# Interface mutations in an antibody Fv against a Lysobacter protein

The binder covers a surface formed by a short stretch of helix, neighboring strands and loops, where hydrophobic side chains lie among charged ones. The target is an ATP-binding sugar transporter from pro-phage family protein, from Lysobacter. All structures and binding effects described here are predicted, not measured.

Target sequence: MTSPFENMDDVLFETLGVVARIERDGGHTVRSLIMVRDGVERLGEFQQVIGRARHVVARNSEWVFRRGDEVTLDGRTQSVETLVRDDGLINEAILHG

Starting Fv: VH: EVQLVQSGAEVKKPGASVKVSCKASGYTFTTFLIYWVRQAPGQGLEWIGEIYTSSGTANFNEKFKSRATLTVDTSTSTAYLELSSLRSEDTAVYYCARAPLENYWGQGTLVTVSS VL: DIQMTQSPSSLSASVGDRVTITCKASQNVYDNLAWFQQKPGKAPKGLIYSASTLQSGVPSRFSGSGSGTDFTLTISSLQPEDFATYYCQQQNGPPYTFGQGTKVEIK

Folding the sequences together gives this model.
Amino acid sequence: MTSPFENMDDVLFETLGVVARIERDGGHTVRSLIMVRDGVERLGEFQQVIGRARHVVARNSEWVFRRGDEVTLDGRTQSVETLVRDDGLINEAILHG
Amino acid sequence: EVQLVQSGAEVKKPGASVKVSCKASGYTFTTFLIYWVRQAPGQGLEWIGEIYTSSGTANFNEKFKSRATLTVDTSTSTAYLELSSLRSEDTAVYYCARAPLENYWGQGTLVTVSS
Amino acid sequence: DIQMTQSPSSLSASVGDRVTITCKASQNVYDNLAWFQQKPGKAPKGLIYSASTLQSGVPSRFSGSGSGTDFTLTISSLQPEDFATYYCQQQNGPPYTFGQGTKVEIK
């Protein structure tokens, strides 16, 4: 039996997400509904905006991102630069490329 | 309730084309993808291809790539498989499924190719 | 393409028997392996995804194990409704190929 919070996350991903293929080390892949956040401000050491990036969000039950993962959305592939949040249920990463 | 409802059975002659529809309901059509599988009488399952419903981008089994076309109409939440240059070995039940998890399938569409 | 080979191609069993079906991939598919059940005239039904995760509503007598290239579906105590054909499918990358199927028949 899943918890109410897991069911709410599933509804959000099923309503607002998109299917991506995520590949690690050139061979290990998954297909998962992820969320995409475009134009997220990148902050420097002093809280100044130094750029904007795409973030991706996955449920930990599906995939926990790490540097070098390749994320393909609608035929476009971008690499994970770094993981920025992981609360044990949901994790978020910055893409570059 | 998630449902995938396919178009009815088709009888075709060799060399013709067929277009099978798969109407989705009960979920947000553009978040999941639709893939297509066929099964010849008495045989196993064969993956044909998949389509990302948000963009219309498709991936195919190389065996079908030259003859298969996958499309979507997001305004009607409907996916389509078109198979051209039909041969008798294309006689099969054609299924659509929602992916990932593949826990919802259409009822199947029998396509019979005979002279 | 990744070839998926199931064993056996068919088997006969009685209600209450433990049934084991194996699936071998021609290359590493990690845990990206699904199992389906199909009854005559019906669409396939998903049983297991990610090698060992049970689909919602599937009885606990079904279990999956394995990783890499060697996978097993087990039915711990066969029931009358379990007589069907079972397919594995690799889901690591397209084309998402199926095994040839294993028909489980009543003895």

Numbering is sequential along each chain. Binder residues are labeled VH or VL, and all others belong to the target. Each mutant is built on and compared with the current lead, initially the starting Fv.

## 1. VH 31 and VL 96

Tyrosine in place of VH Thr31, with tryptophan in place of VL Tyr96, is computed to be strongly unfavorable. The threonine lies against Glu14, Thr15 and Gly17 and hydrogen-bonds to the Glu14 backbone, while VL Tyr96 only grazes Arg21 and Arg31. The mutant has no reliable binding mode; a ring may be too bulky at VH 31.

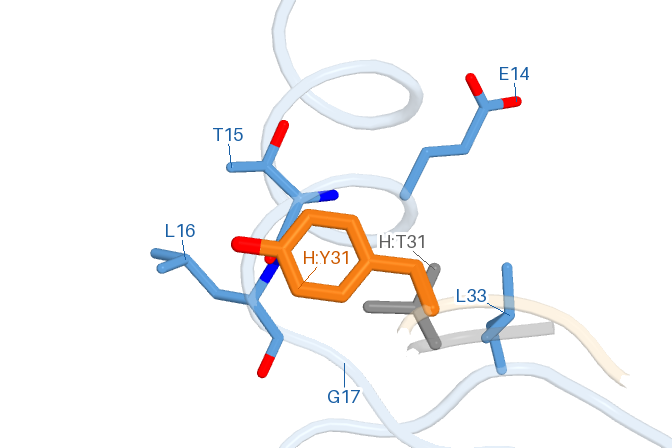
Tyrosine (orange) in place of VH Thr31 (gray), overlaid on the earlier pose beside target Glu14, Thr15 and Gly17 (blue). In every panel, a dashed line is a polar contact in that particular model; the text counts only contacts that most of the models share.

## 2. VH 52 and VL 30

Methionine in place of VH Tyr52 and serine in place of VL Tyr30 come out far behind in the prediction. VH Tyr52 brushes Val19 and Asp74, and VL Tyr30 rests on Gly27 and His28. The mutant's placement is uncertain, and losing either ring could be responsible.

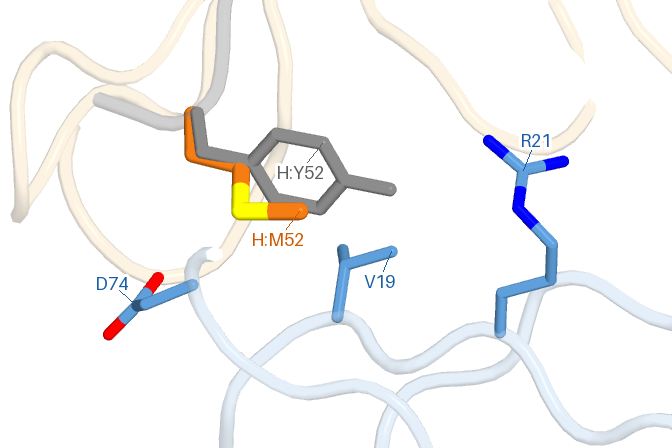
Methionine in place of VH Tyr52, overlaid on the earlier pose near Val19, Arg21 and Asp74.

## 3. VL 92 and VL 96

Leucine in place of VL Asn92, with glutamine in place of VL Tyr96, is expected to hurt badly. The asparagine hydrogen-bonds to Thr29 and the Gly27 backbone. No dependable pose emerges, plausibly because a leucine side chain cannot make such bonds, though the glutamine may contribute.

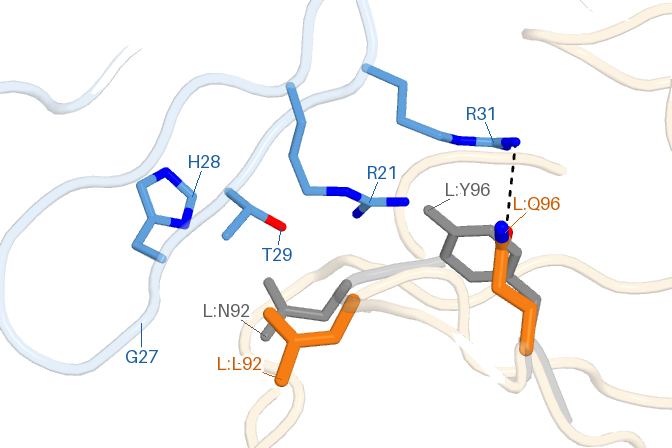
Leucine in place of VL Asn92 and glutamine in place of VL Tyr96, with Gly27, Thr29 and Arg31.

## 4. VH 32 and VL 30

A mutant with proline in place of VH Phe32 and serine in place of VL Tyr30 is computed to be highly unfavorable. The phenylalanine packs against Glu14 and Leu33. Proline removes that ring and may distort CDR-H1, while serine again removes the cover over His28. The complex is not confidently modeled.

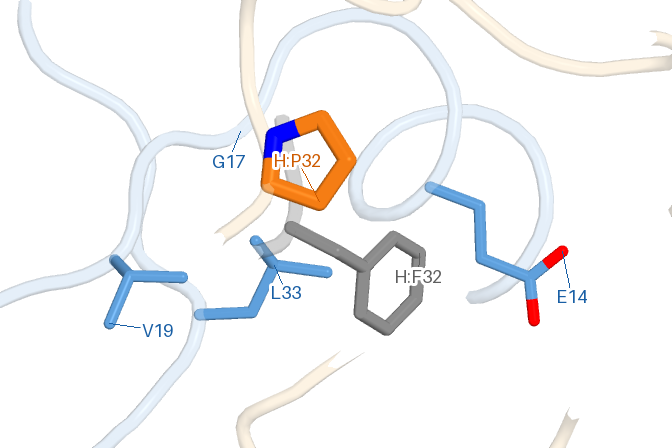
Proline in place of VH Phe32, near Glu14 and Leu33.

## 5. VH 31 and VH 50

With lysine in place of VH Thr31 and aspartate in place of VH Glu50, the mutant comes out far behind in the prediction. The glutamate barely reaches Arg31, and aspartate is shorter still. Lysine could in principle pair with Glu14, but no credible pose results, perhaps because VH 31 has little room.

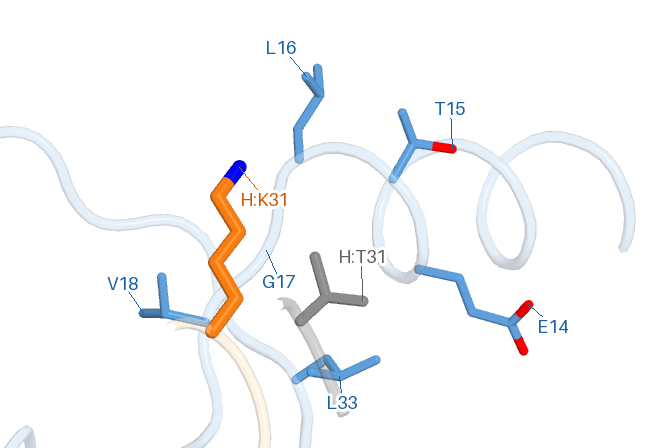
Lysine in place of VH Thr31, beside Glu14, Thr15 and Gly17.

## 6. VH 35, VH 52 and VL 96

Threonine in place of VH Tyr35, isoleucine in place of VH Tyr52 and arginine in place of VL Tyr96 are together expected to hurt severely. Each tyrosine touches the target only lightly, yet the mutant cannot be placed reliably. The rings may support the binding loops, and the new arginine could repel Arg21 and Arg31.

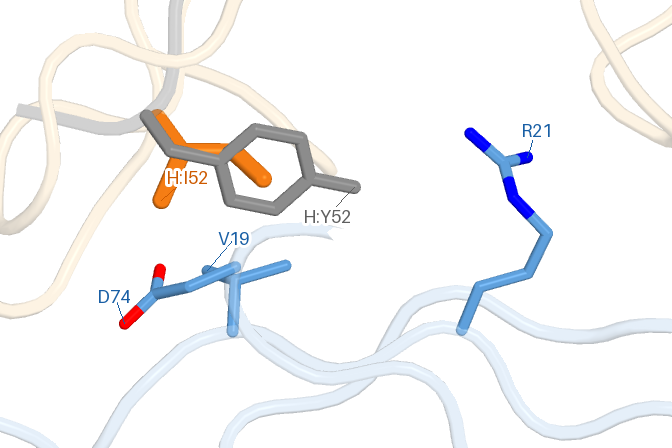
Isoleucine in place of VH Tyr52, overlaid on the earlier pose near Val19 and Asp74.

## 7. VH 31 and VL 96

Valine in place of VH Thr31, with threonine in place of VL Tyr96, is computed to be favorable, and this mutant becomes the current lead. Valine gives up the hydrogen bond to Glu14 but keeps the packing and the main-chain bond to Val19, and it now reaches Leu33. VL Thr96 makes no stable contact. A compact branched side chain appears to suit VH 31, although neither mutation is tested alone.

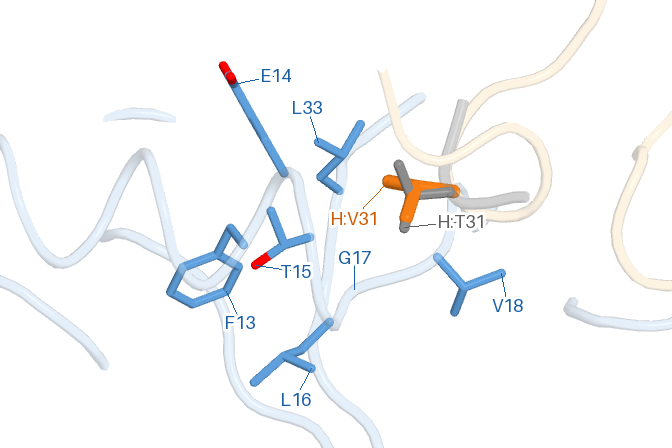
Valine in place of VH Thr31, among Glu14, Thr15, Gly17 and Leu33.

## 8. VH 30, VH 35 and VH 54

Glutamate in place of VH Thr30, alanine in place of VH Tyr35 and aspartate in place of VH Ser54 come out far behind in the prediction. Light contacts from the first two positions, to Val18 and Arg31 respectively, disappear. The serine's hydrogen bond to Asp74 gives way to a close approach of like charges, a likely penalty. Also lost are the VH Val31 bond to Val19, VH Ser55 packing on Asp74, and the current lead's salt bridge between VH Glu50 and Arg21.

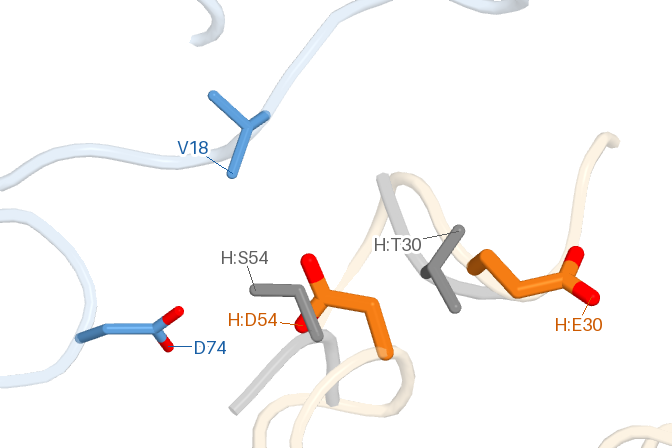
Aspartate in place of VH Ser54 and glutamate in place of VH Thr30, with Asp74 and Val18.

## 9. VH 30 and VH 50

Isoleucine in place of VH Thr30, with tryptophan in place of VH Glu50, is expected to hurt. Isoleucine loses the slight contact with Val18, and tryptophan trades the Arg21 salt bridge for packing on Arg31. Val19 loses its contacts with VH Tyr52 and the VH Val31 main chain, suggesting that the bulky indole shifts the interface.

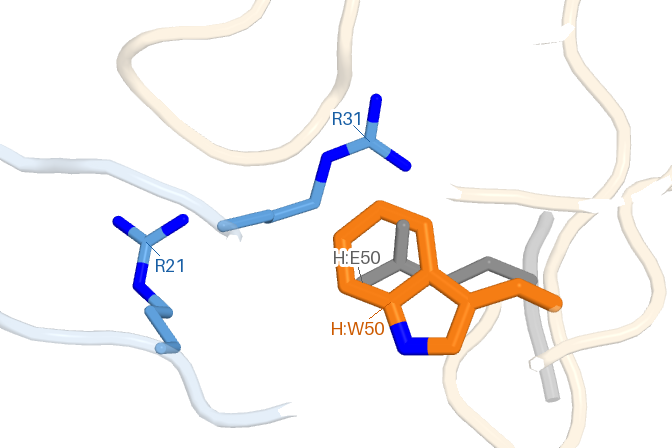
Tryptophan in place of VH Glu50, near Arg21 and Arg31.

## 10. VH 32 and VL 92

Glycine in place of VH Phe32 and leucine in place of VL Asn92 are computed to be very unfavorable. Glycine leaves no side chain to cover Glu14 and Leu33, and leucine lacks the amide that bonds to the Gly27 and Thr29 backbone. Either loss could explain the absence of a trustworthy pose.

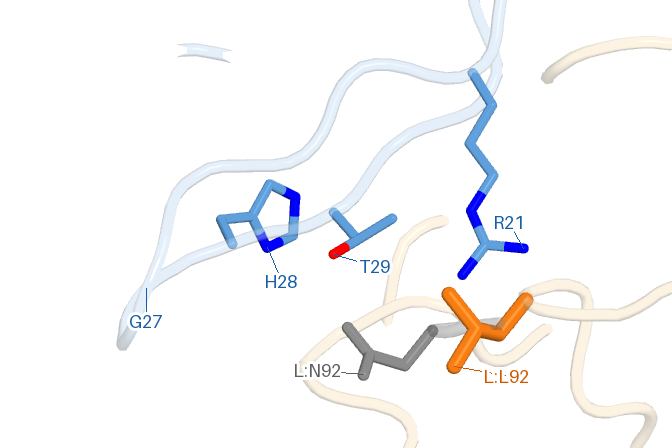
Leucine in place of VL Asn92, beside Gly27, His28 and Thr29.

## 11. VH 103 and VL 29

Histidine in place of VH Asn103, with isoleucine in place of VL Val29, comes out ahead in the prediction and is carried forward. Neither position makes steady target contact, before or after. VH Leu101 gains packing on Leu33, but the salt bridges from VH Glu50 to Arg21 and VH Glu102 to Arg31 vanish, as does the VL Asn92 main-chain bond to Thr29. The contacts do not clearly explain the gain, which may reflect altered loop support.

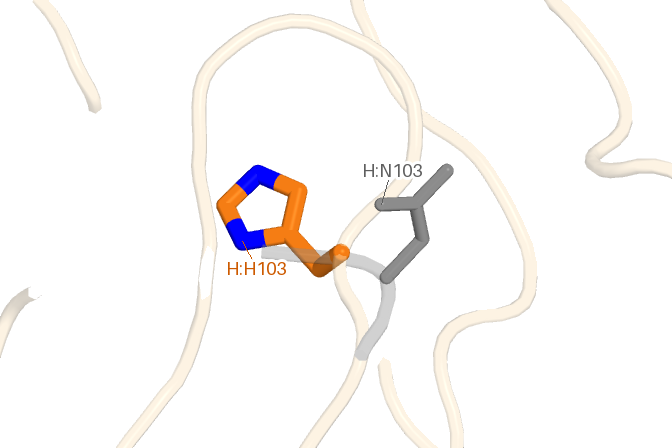
Histidine in place of VH Asn103, with no target residue close enough to draw.

## 12. VL 91, VL 95 and VL 96

Glutamate in place of VL Gln91, threonine in place of VL Pro95 and tyrosine in place of VL Thr96 are expected to help, and all three enter the current lead. Where glutamine only skimmed Thr29 and Arg31, glutamate forms a salt bridge with Arg31. The restored tyrosine packs against that arginine, which VL Thr96 had at most grazed, while VL 95 stays out of contact. Pairing an acid with an aromatic ring around Arg31 probably accounts for the gain.

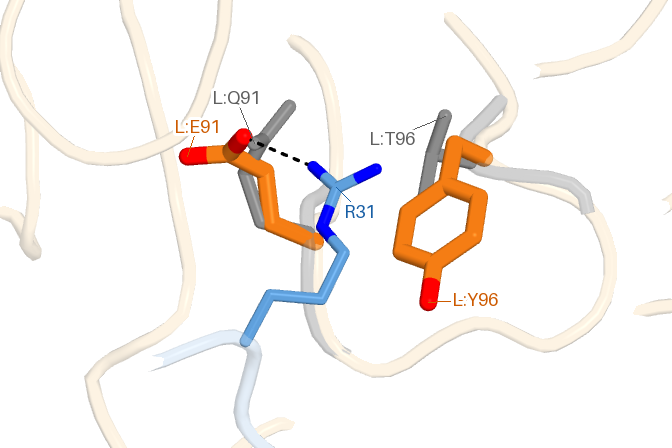
Glutamate in place of VL Gln91 and tyrosine in place of VL Thr96, with Arg31.

## 13. VH 33, VH 99 and VL 96

Lysine in place of VH Leu33, arginine in place of VH Ala99 and asparagine in place of VL Tyr96 are computed to be strongly unfavorable. All three original residues border Arg31, and the leucine also covers Val19. No convincing complex forms, consistent with placing positive charges beside an arginine while removing its packing partners.

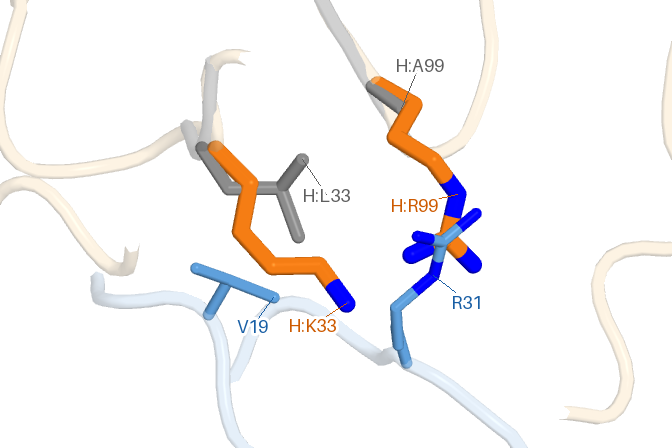
Lysine in place of VH Leu33 and arginine in place of VH Ala99, overlaid on the earlier pose near Val19 and Arg31.

## 14. VH 32, VH 101 and VL 30

Tryptophan in place of VH Phe32, phenylalanine in place of VH Leu101 and lysine in place of VL Tyr30 come out far behind in the prediction. Tryptophan keeps Leu33 but loses Glu14, phenylalanine contacts Ser32 instead of Leu33 and Glu62, and lysine still lies on His28. VH Tyr35 and VL Tyr96 gain hydrogen bonds to Arg31. However, the VL Glu91 salt bridge breaks, VH Tyr52 leaves Ala20, and VH Pro100 leaves target Leu33. The larger rings may crowd that leucine.

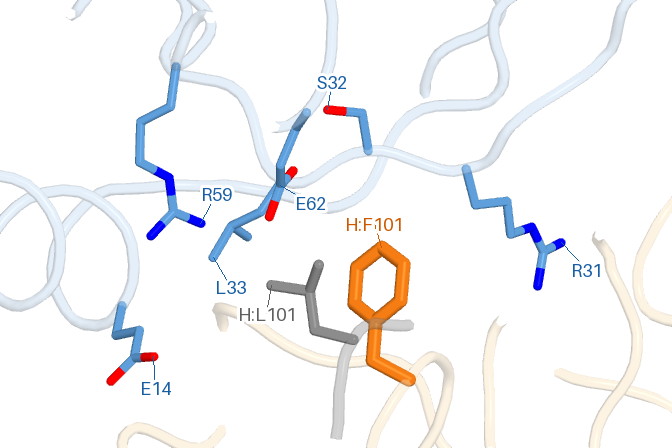
Phenylalanine in place of VH Leu101, near Ser32, Leu33 and Glu62.

## 15. VH 32 and VH 100

Valine in place of VH Phe32, with glutamate in place of VH Pro100, is expected to hurt greatly. The proline nestles against Val19, Arg31 and Leu33. Glutamate might pair with Arg31, but it would put a charge in a largely hydrophobic spot, while valine offers less cover than phenylalanine. The mutant has no well-defined pose.

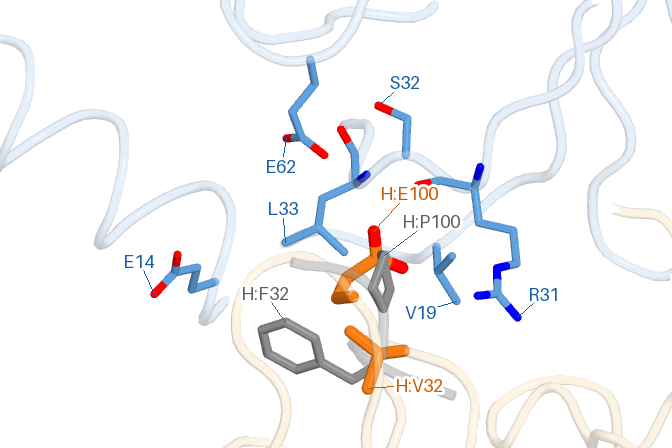
Glutamate in place of VH Pro100 and valine in place of VH Phe32, overlaid on the earlier pose near Val19, Arg31 and Leu33.

The best design is mutant 12, which has a confidently modeled interface and comes out far ahead of the starting Fv in the prediction. It carries VH Val31, VH His103, VL Ile29, VL Glu91 and VL Thr95, with VL 96 back to tyrosine.

Final Fv: VH: EVQLVQSGAEVKKPGASVKVSCKASGYTFTVFLIYWVRQAPGQGLEWIGEIYTSSGTANFNEKFKSRATLTVDTSTSTAYLELSSLRSEDTAVYYCARAPLEHYWGQGTLVTVSS VL: DIQMTQSPSSLSASVGDRVTITCKASQNIYDNLAWFQQKPGKAPKGLIYSASTLQSGVPSRFSGSGSGTDFTLTISSLQPEDFATYYCQQENGPTYTFGQGTKVEIK

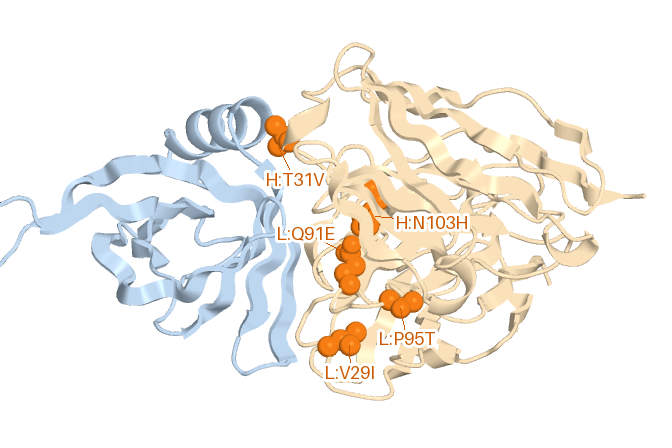
The final complex, with the target in pale blue, the binder in pale orange and side chains that differ from the start as orange spheres.

Because every mutant combines mutations, the preferences at single positions are inferences. Around target Val19 and Leu33, the predictions favor close hydrophobic packing from a compact valine at VH 31, phenylalanine at VH 32, leucines at VH 33 and VH 101, tyrosine at VH 52 and proline at VH 100. At Arg31 they favor acids at VH 50 and VL 91, with tyrosine at VL 96 alongside. The Gly27 to Thr29 strand suits backbone hydrogen bonds from asparagines at VL 32 and VL 92, and a tyrosine at VL 30 over His28. The predictions disfavor long or bulky side chains at VH 31, replacement of VH Phe32 or VL Asn92, positive charge beside Arg31 and negative charge beside Asp74.